Designing a minibinder for a polymerase nucleotidyl transferase domain-containing protein

Target sequence, from unclassified Elusimicrobiota: MIDQEIVNRTIPILKSYGVARASIFGSFVRGEQTPKSDIDLLIQPPLGMTLFGLGGLCSDLEDALHRPVDLVQYDFIKPSLRKTIMNEKIDIL

Starting binder sequence: SVRGFLRLLRKYGIPVLYALEEYLKEVEKEAKPDDEEAIEKVRELIEELKTALEKGEPPDEEKVAELKEENDKIPPVEDDEVRYLPLQ

The site centres on a target helix bearing hydrophobic L51, F52 and L54, then G55, G56 and S59, then acidic E62 and D63. Beside it lie a strand, V69 to Q73, and loops carrying M49, T50, D75 and F76. The 88-residue binder meets this surface with its helices and terminal loops.

All structures and binding effects here are computed, not measured. Each candidate adds its substitutions to the best design so far and is compared with it.

Q: Binder R7, in helix 1, hydrogen-bonds to target S59 and forms salt bridges with target E62 and D63. Could you help me understand how R7->Q affects recognition of the target?

A: Predicted recognition is essentially the same, and R7 stays. Glutamine still hydrogen-bonds to target S59 but loses the salt bridges, which suggests they are individually dispensable.

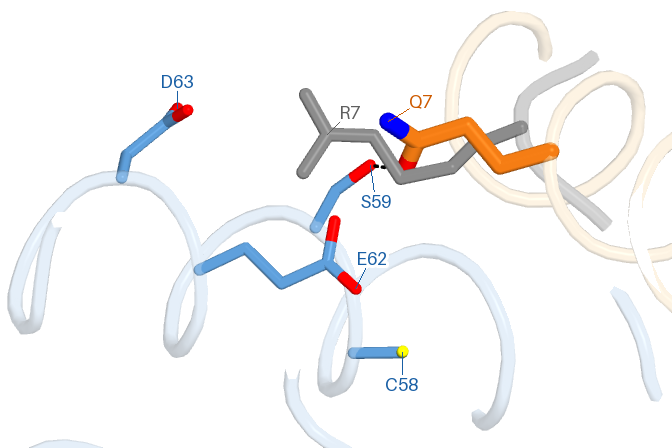
R7->Q near target S59, E62 and D63, with the old side chain gray, the new one orange and target residues blue. Throughout, dashed lines are the polar contacts of just the one model drawn; only those that persist from model to model count as bonds in the text.

Q: Neither binder D34, in helix 3, nor V82, in the C-terminal loop, touches the target steadily. What does D34->E + V82->A do to binding?

A: It strengthens predicted binding, and both are carried forward. A82 makes backbone hydrogen bonds with target M49 and Q73, while E34 remains out of contact and binder N71 loses its packing on target F52. A smaller side chain may let the loop settle closer, though neither substitution is tested alone.

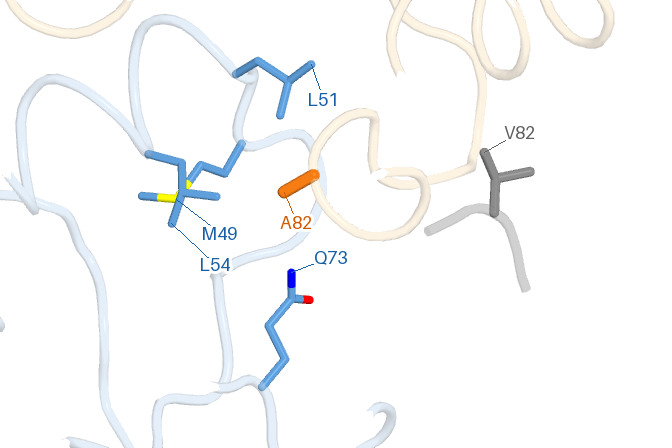
V82->A near target M49, L51, L54 and Q73, with the old binder laid onto the new pose.

Q: Binder L67, in helix 4, rests against target F52. Loop residue E81 lies against target T50 and L51 and hydrogen-bonds to the latter's backbone. Say whether L67->N + E81->H raises binding.

A: It doesn't; predicted binding falls sharply, with no reliable bound arrangement. Asparagine is a poor partner for an aromatic ring, and histidine may miss glutamate's hydrogen bond. Either could be responsible.

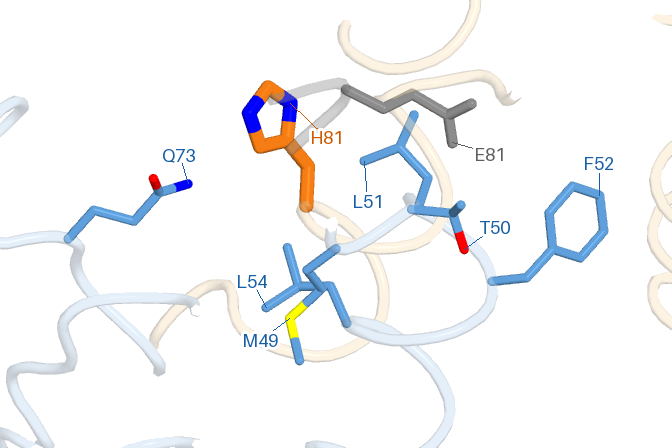
E81->H near target M49, T50, L51 and F52, laid onto the earlier design's pose.

Q: Binder E81 contacts target T50 and L51, and P86 grazes target F76. If the best design so far acquires E81->K + P86->K, which way does binding move?

A: Downward, the prediction says. Neither lysine holds a steady contact, although binder N71 regains target F52 and binder Q88 bonds to the backbone of target L71. Losing glutamate's hydrogen bond or proline's stiffness may loosen the loop.

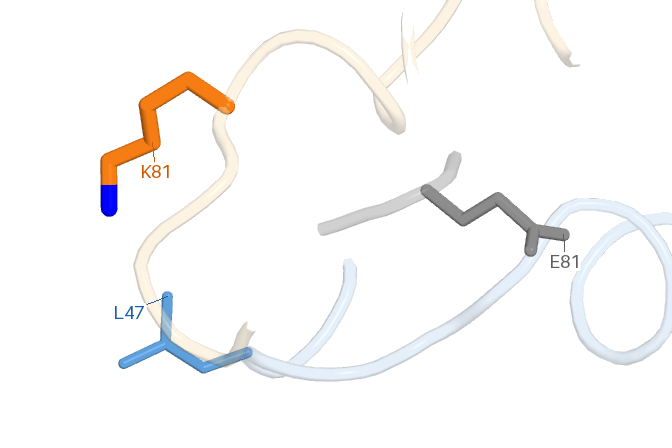
E81->K near target L47, with the old binder laid onto the new pose.

Q: Binder F5, in helix 1, covers target L51 and F52, and E81 bonds to the backbone of target L51. Would I regret ordering F5->N + E81->D?

A: Probably; predicted binding is far worse, and no convincing complex emerges. Asparagine removes a large hydrophobic surface, while aspartate keeps the charge but may lack the reach.

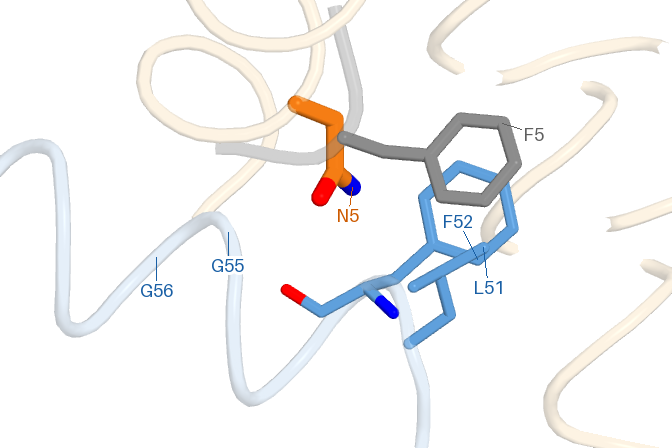
F5->N near target L51, F52, G55 and G56.

Q: In binder helix 1, R3 forms a salt bridge with target D63, and G4 skims target G55, G56 and S59. I wonder how R3->N + G4->A affects recognition.

A: Predicted recognition suffers badly, and the binder's placement becomes uncertain. Asparagine gives up the charge pairing, and even a methyl group may be too much where glycine faces glycines.

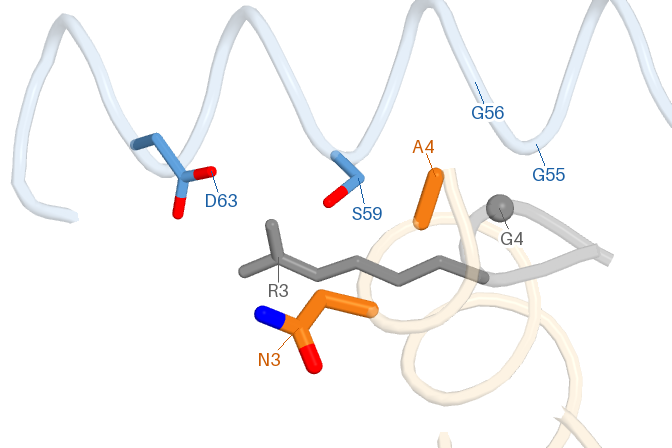
R3->N + G4->A near target G55, G56, S59 and D63.

Q: Binder L8, in helix 1, sits against target L51 and G55. What does L8->A do to binding?

A: It greatly weakens predicted binding, leaving no dependable pose. This lone substitution shows that L8 matters in the model. Leucine probably fills the space over the target glycine, which alanine cannot span.

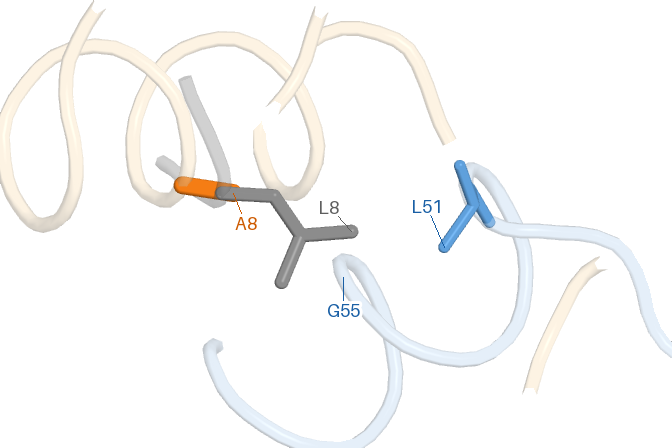
L8->A near target L51 and G55.

Q: Binder R3 pairs with target D63, and A19, in helix 2, just reaches target L51. Say whether R3->K + A19->M raises binding.

A: It doesn't; predicted binding is much lower. Yet K3 keeps the salt bridge, M19 packs against target L51, and binder R7 and Y12 gain hydrogen bonds to target S59 and D70, respectively. These contacts do not explain the loss.

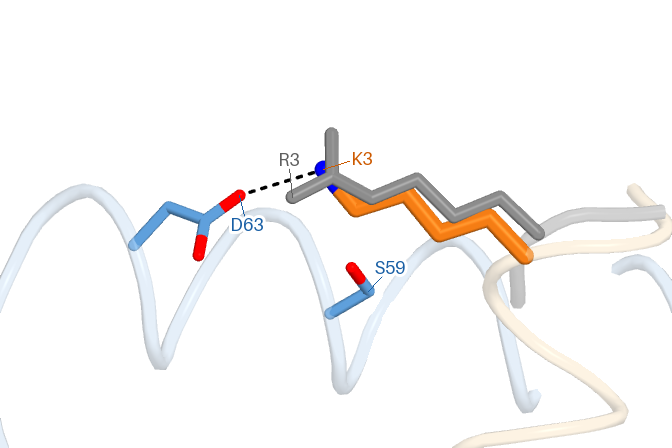
R3->K near target S59 and D63.

Q: Binder loop residue D80 hydrogen-bonds to the backbone of target G48. If the best design so far acquires D80->G, which way does binding move?

A: Upward, by the computation, and G80 is kept. Glycine only brushes target G48 and M49, but binder D79 now bonds to target G48, backbone to backbone. Binder L8 also reaches target L54, and binder K11 reaches target C58. Glycine's flexibility may allow a better overall fit.

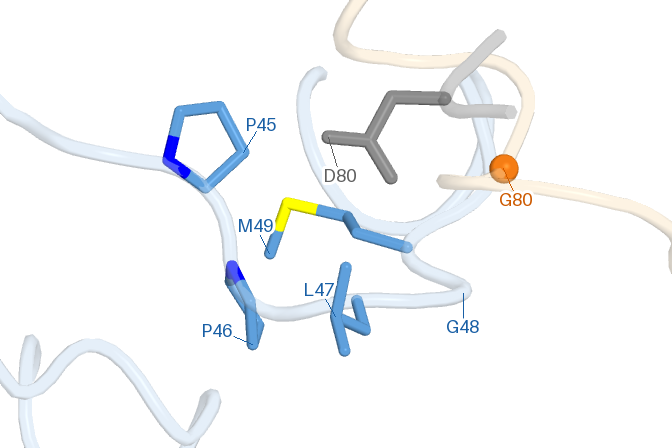
D80->G near target L47, G48 and M49.

Q: Binder F5 covers target L51 and F52, and loop residue R83 hydrogen-bonds to the backbone of target P45. Would I regret ordering F5->L + R83->N?

A: Probably; predicted binding gets worse. L5 retains both hydrophobic partners, but N83 only grazes target F76. Binder K11 loses target C58, and binder A82 loses target L54. The shorter side chains may simply reach less well.

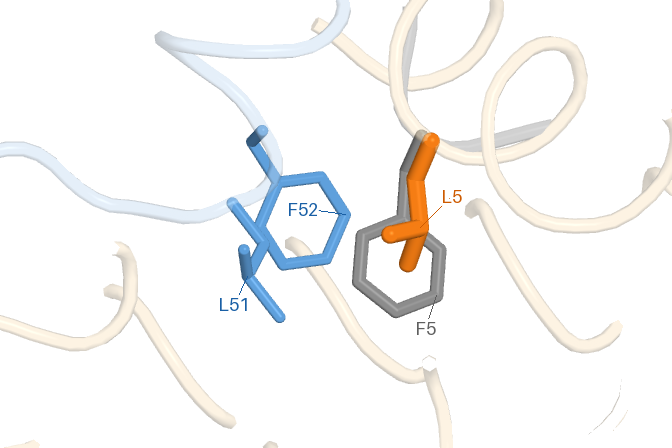
F5->L near target L51 and F52.

Q: Binder E69, in helix 4, has no steady target contact. Loop residue L87 nestles against target L54 and L71 and shares a backbone hydrogen bond with target Q73. How does E69->R + L87->V affect recognition?

A: Recognition is predicted to suffer. R69 stays out of contact, and V87 keeps only a faint touch on target L71. Binder R83 trades its bond to target P45 for a salt bridge with target D75. Valine seems too short for this hydrophobic recess.

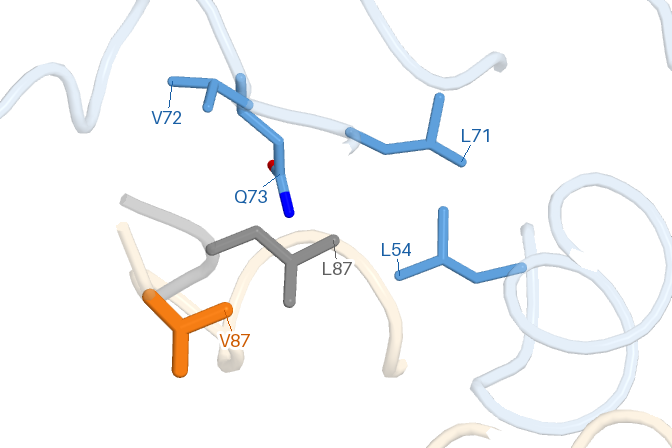
L87->V near target L54, L71, V72 and Q73.

Q: Binder A82 fits against target P45, M49 and L54, with backbone bonds to target M49 and Q73. Binder L87 engages target L54, L71 and Q73. What does A82->I + L87->I do to binding?

A: It severely weakens predicted binding. I82 touches more of the target but loses the M49 hydrogen bond, and I87 makes only glancing contacts. Binder E81, R83 and L85 also lose hydrogen bonds. Branching next to the backbone, as in valine, may fit poorly at both positions.

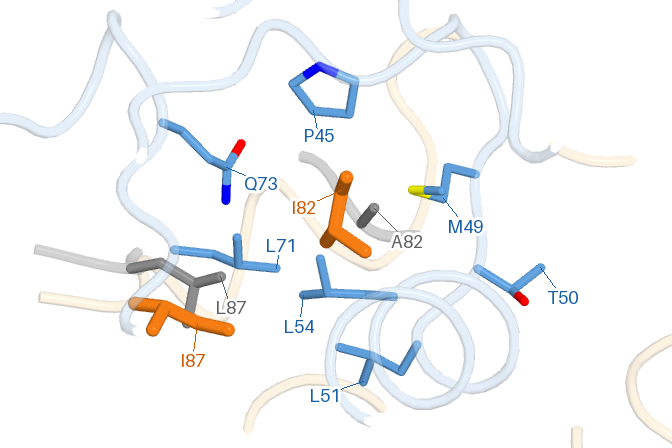
A82->I + L87->I near target P45, M49, L54, L71 and Q73.

Q: Binder F5 lies on target L51 and F52, and K68, in helix 4, also leans on target F52. Say whether F5->I + K68->V raises binding.

A: It doesn't; predicted binding drops steeply, and no trustworthy pose is found. Both replacements are hydrophobic, but their shorter, branched shapes may fail to enclose the target's ring.

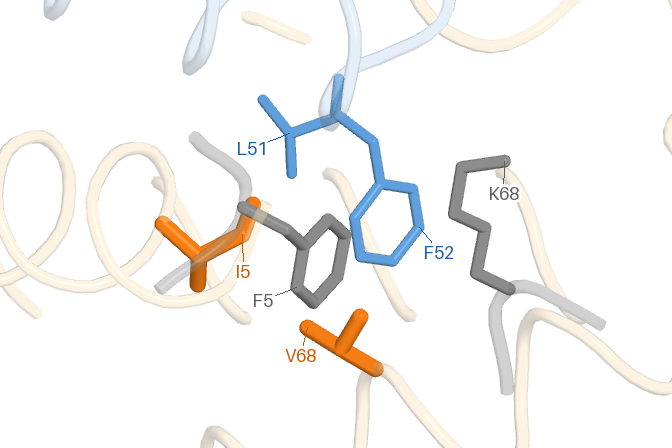
F5->I + K68->V near target L51 and F52.

Q: Binder L67 contacts target F52. Loop residue L85 contacts target L51 and makes a backbone hydrogen bond to target Q73. With L67->P + L85->F, which way does binding move?

A: Far downward in the prediction, with no well-defined complex. Proline probably disrupts helix 4, and phenylalanine may crowd the space leucine occupies. Their effects cannot be separated.

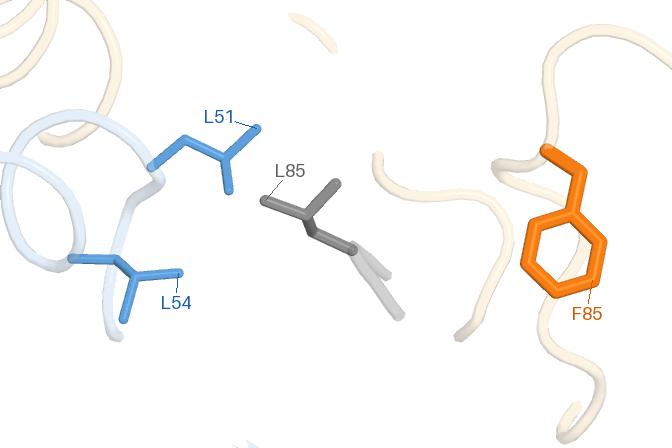
L85->F near target L51 and L54, laid onto the earlier design's pose.

Q: Binder E81 and A82 both share backbone hydrogen bonds with target M49, and E81 also bonds to the backbone of target L51. Would I regret ordering E81->A + A82->I?

A: Probably; predicted binding is much worse. A81 merely packs against target L51, and I82 again adds packing while the bonds to target M49 vanish. Binder D79 and R83 lose hydrogen bonds too. Extra hydrophobic contact apparently cannot replace this network.

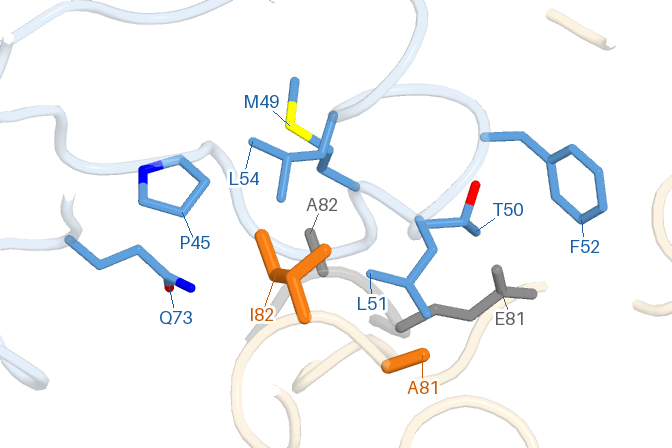
E81->A + A82->I near target M49, T50, L51, L54 and Q73.

Q: Binder L8 touches target L51, L54 and G55, while L87 touches target L54, L71 and Q73. I wonder how L8->A + L87->E affects recognition.

A: Predicted recognition suffers heavily, and the binder finds no convincing placement. L8->A does this alone on an earlier design, so little is learned about E87, though a charge among leucines is unlikely to help.

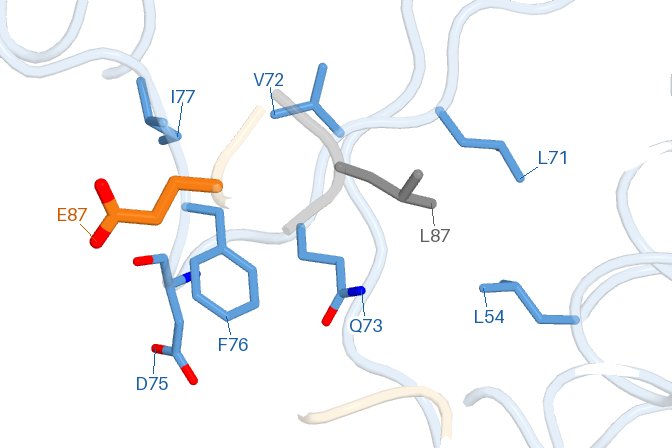
L87->E near target L54, L71, V72 and Q73, laid onto the earlier design's pose.

Q: Binder N71, in helix 4, only brushes target F52, and loop residue I74 has no steady target contact. What does N71->H + I74->L do to binding?

A: It strengthens predicted binding, and both are carried forward. H71 packs against target T50 and F52, while L74 stays out of contact. Binder R83 gains target D75 and F76, although binder L8 loses target L51 and L54, and binder D79 its bond to target G48. Histidine's ring may suit the aromatic neighbour, but L74 could contribute indirectly.

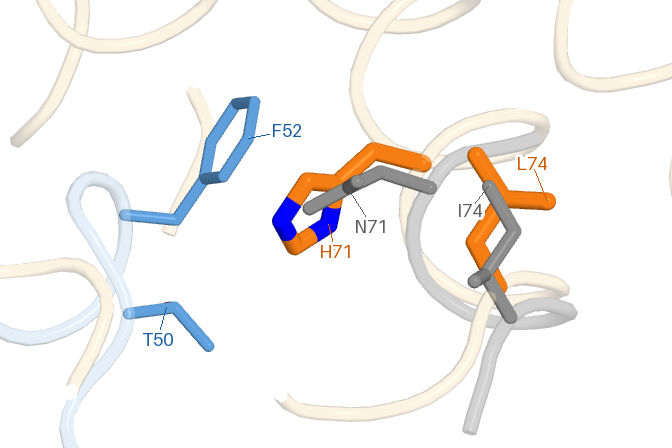
N71->H + I74->L near target T50 and F52.

Q: Binder L85 rests on target L51, with a backbone hydrogen bond to target Q73. Say whether L85->R raises binding.

A: It doesn't; predicted binding is far lower. Arginine gives up both contacts and lies against target F76. Binder L87 loses target L54 and L71, and binder K11 its salt bridge with target D70. Leucine probably anchors the tail in a way that a long, charged side chain cannot.

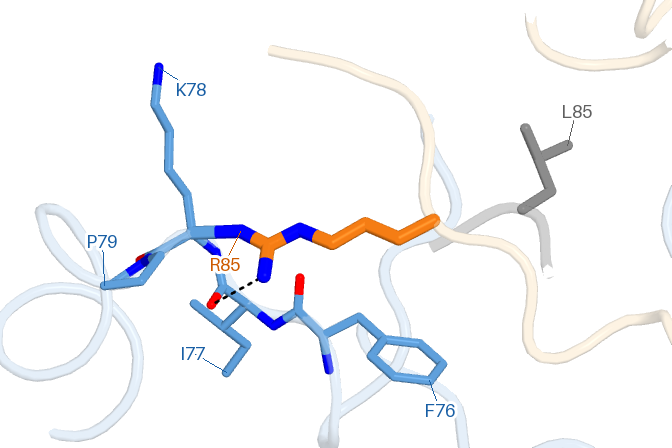
L85->R near target F76, I77, K78 and P79, with the old binder laid onto the new pose.

The best design overall carries D34->E + V82->A + D80->G + N71->H + I74->L. It is predicted to bind far better than the start, with a confidently modelled interface.

Final binder sequence: SVRGFLRLLRKYGIPVLYALEEYLKEVEKEAKPEDEEAIEKVRELIEELKTALEKGEPPDEEKVAELKEEHDKLPPVEDGEARYLPLQ

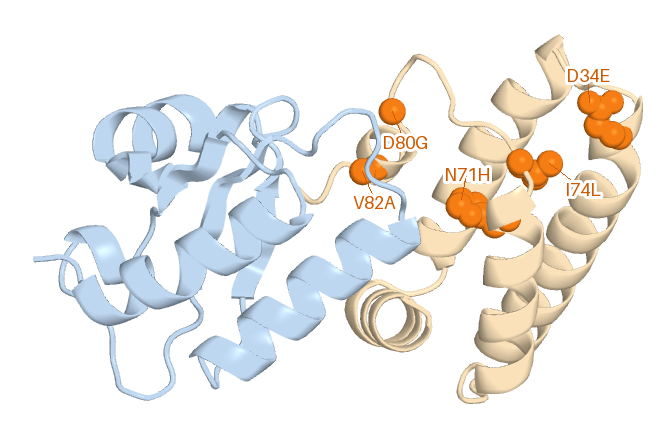
The final complex, with the target pale blue, the binder pale orange and side chains that differ from the start as orange spheres.

The predictions favor hydrophobic cover for the target helix and neighbouring strand. Binder F5, L67, K68 and H71 surround target F52, L8 lies over target G55, L85 meets target L51, and L87 meets target L54 and L71. The evidence is clearest for leucine at 8 and 85, where single substitutions are very costly.

They also favor a close-fitting binder loop, with glycine at 80, glutamate at 81 and a small alanine at 82 whose backbone bonds to target M49 and Q73. Basic binder residues R3, R7, K11 and R83 complement target D63, E62, D70 and D75, although glutamine serves about as well at 7.

The changes to avoid, mostly inferred from paired substitutions, are shrinking the hydrophobic anchors or making them polar, placing valine or isoleucine at binder positions 82 or 87, replacing E81, disturbing R3 and G4, and putting proline in helix 4.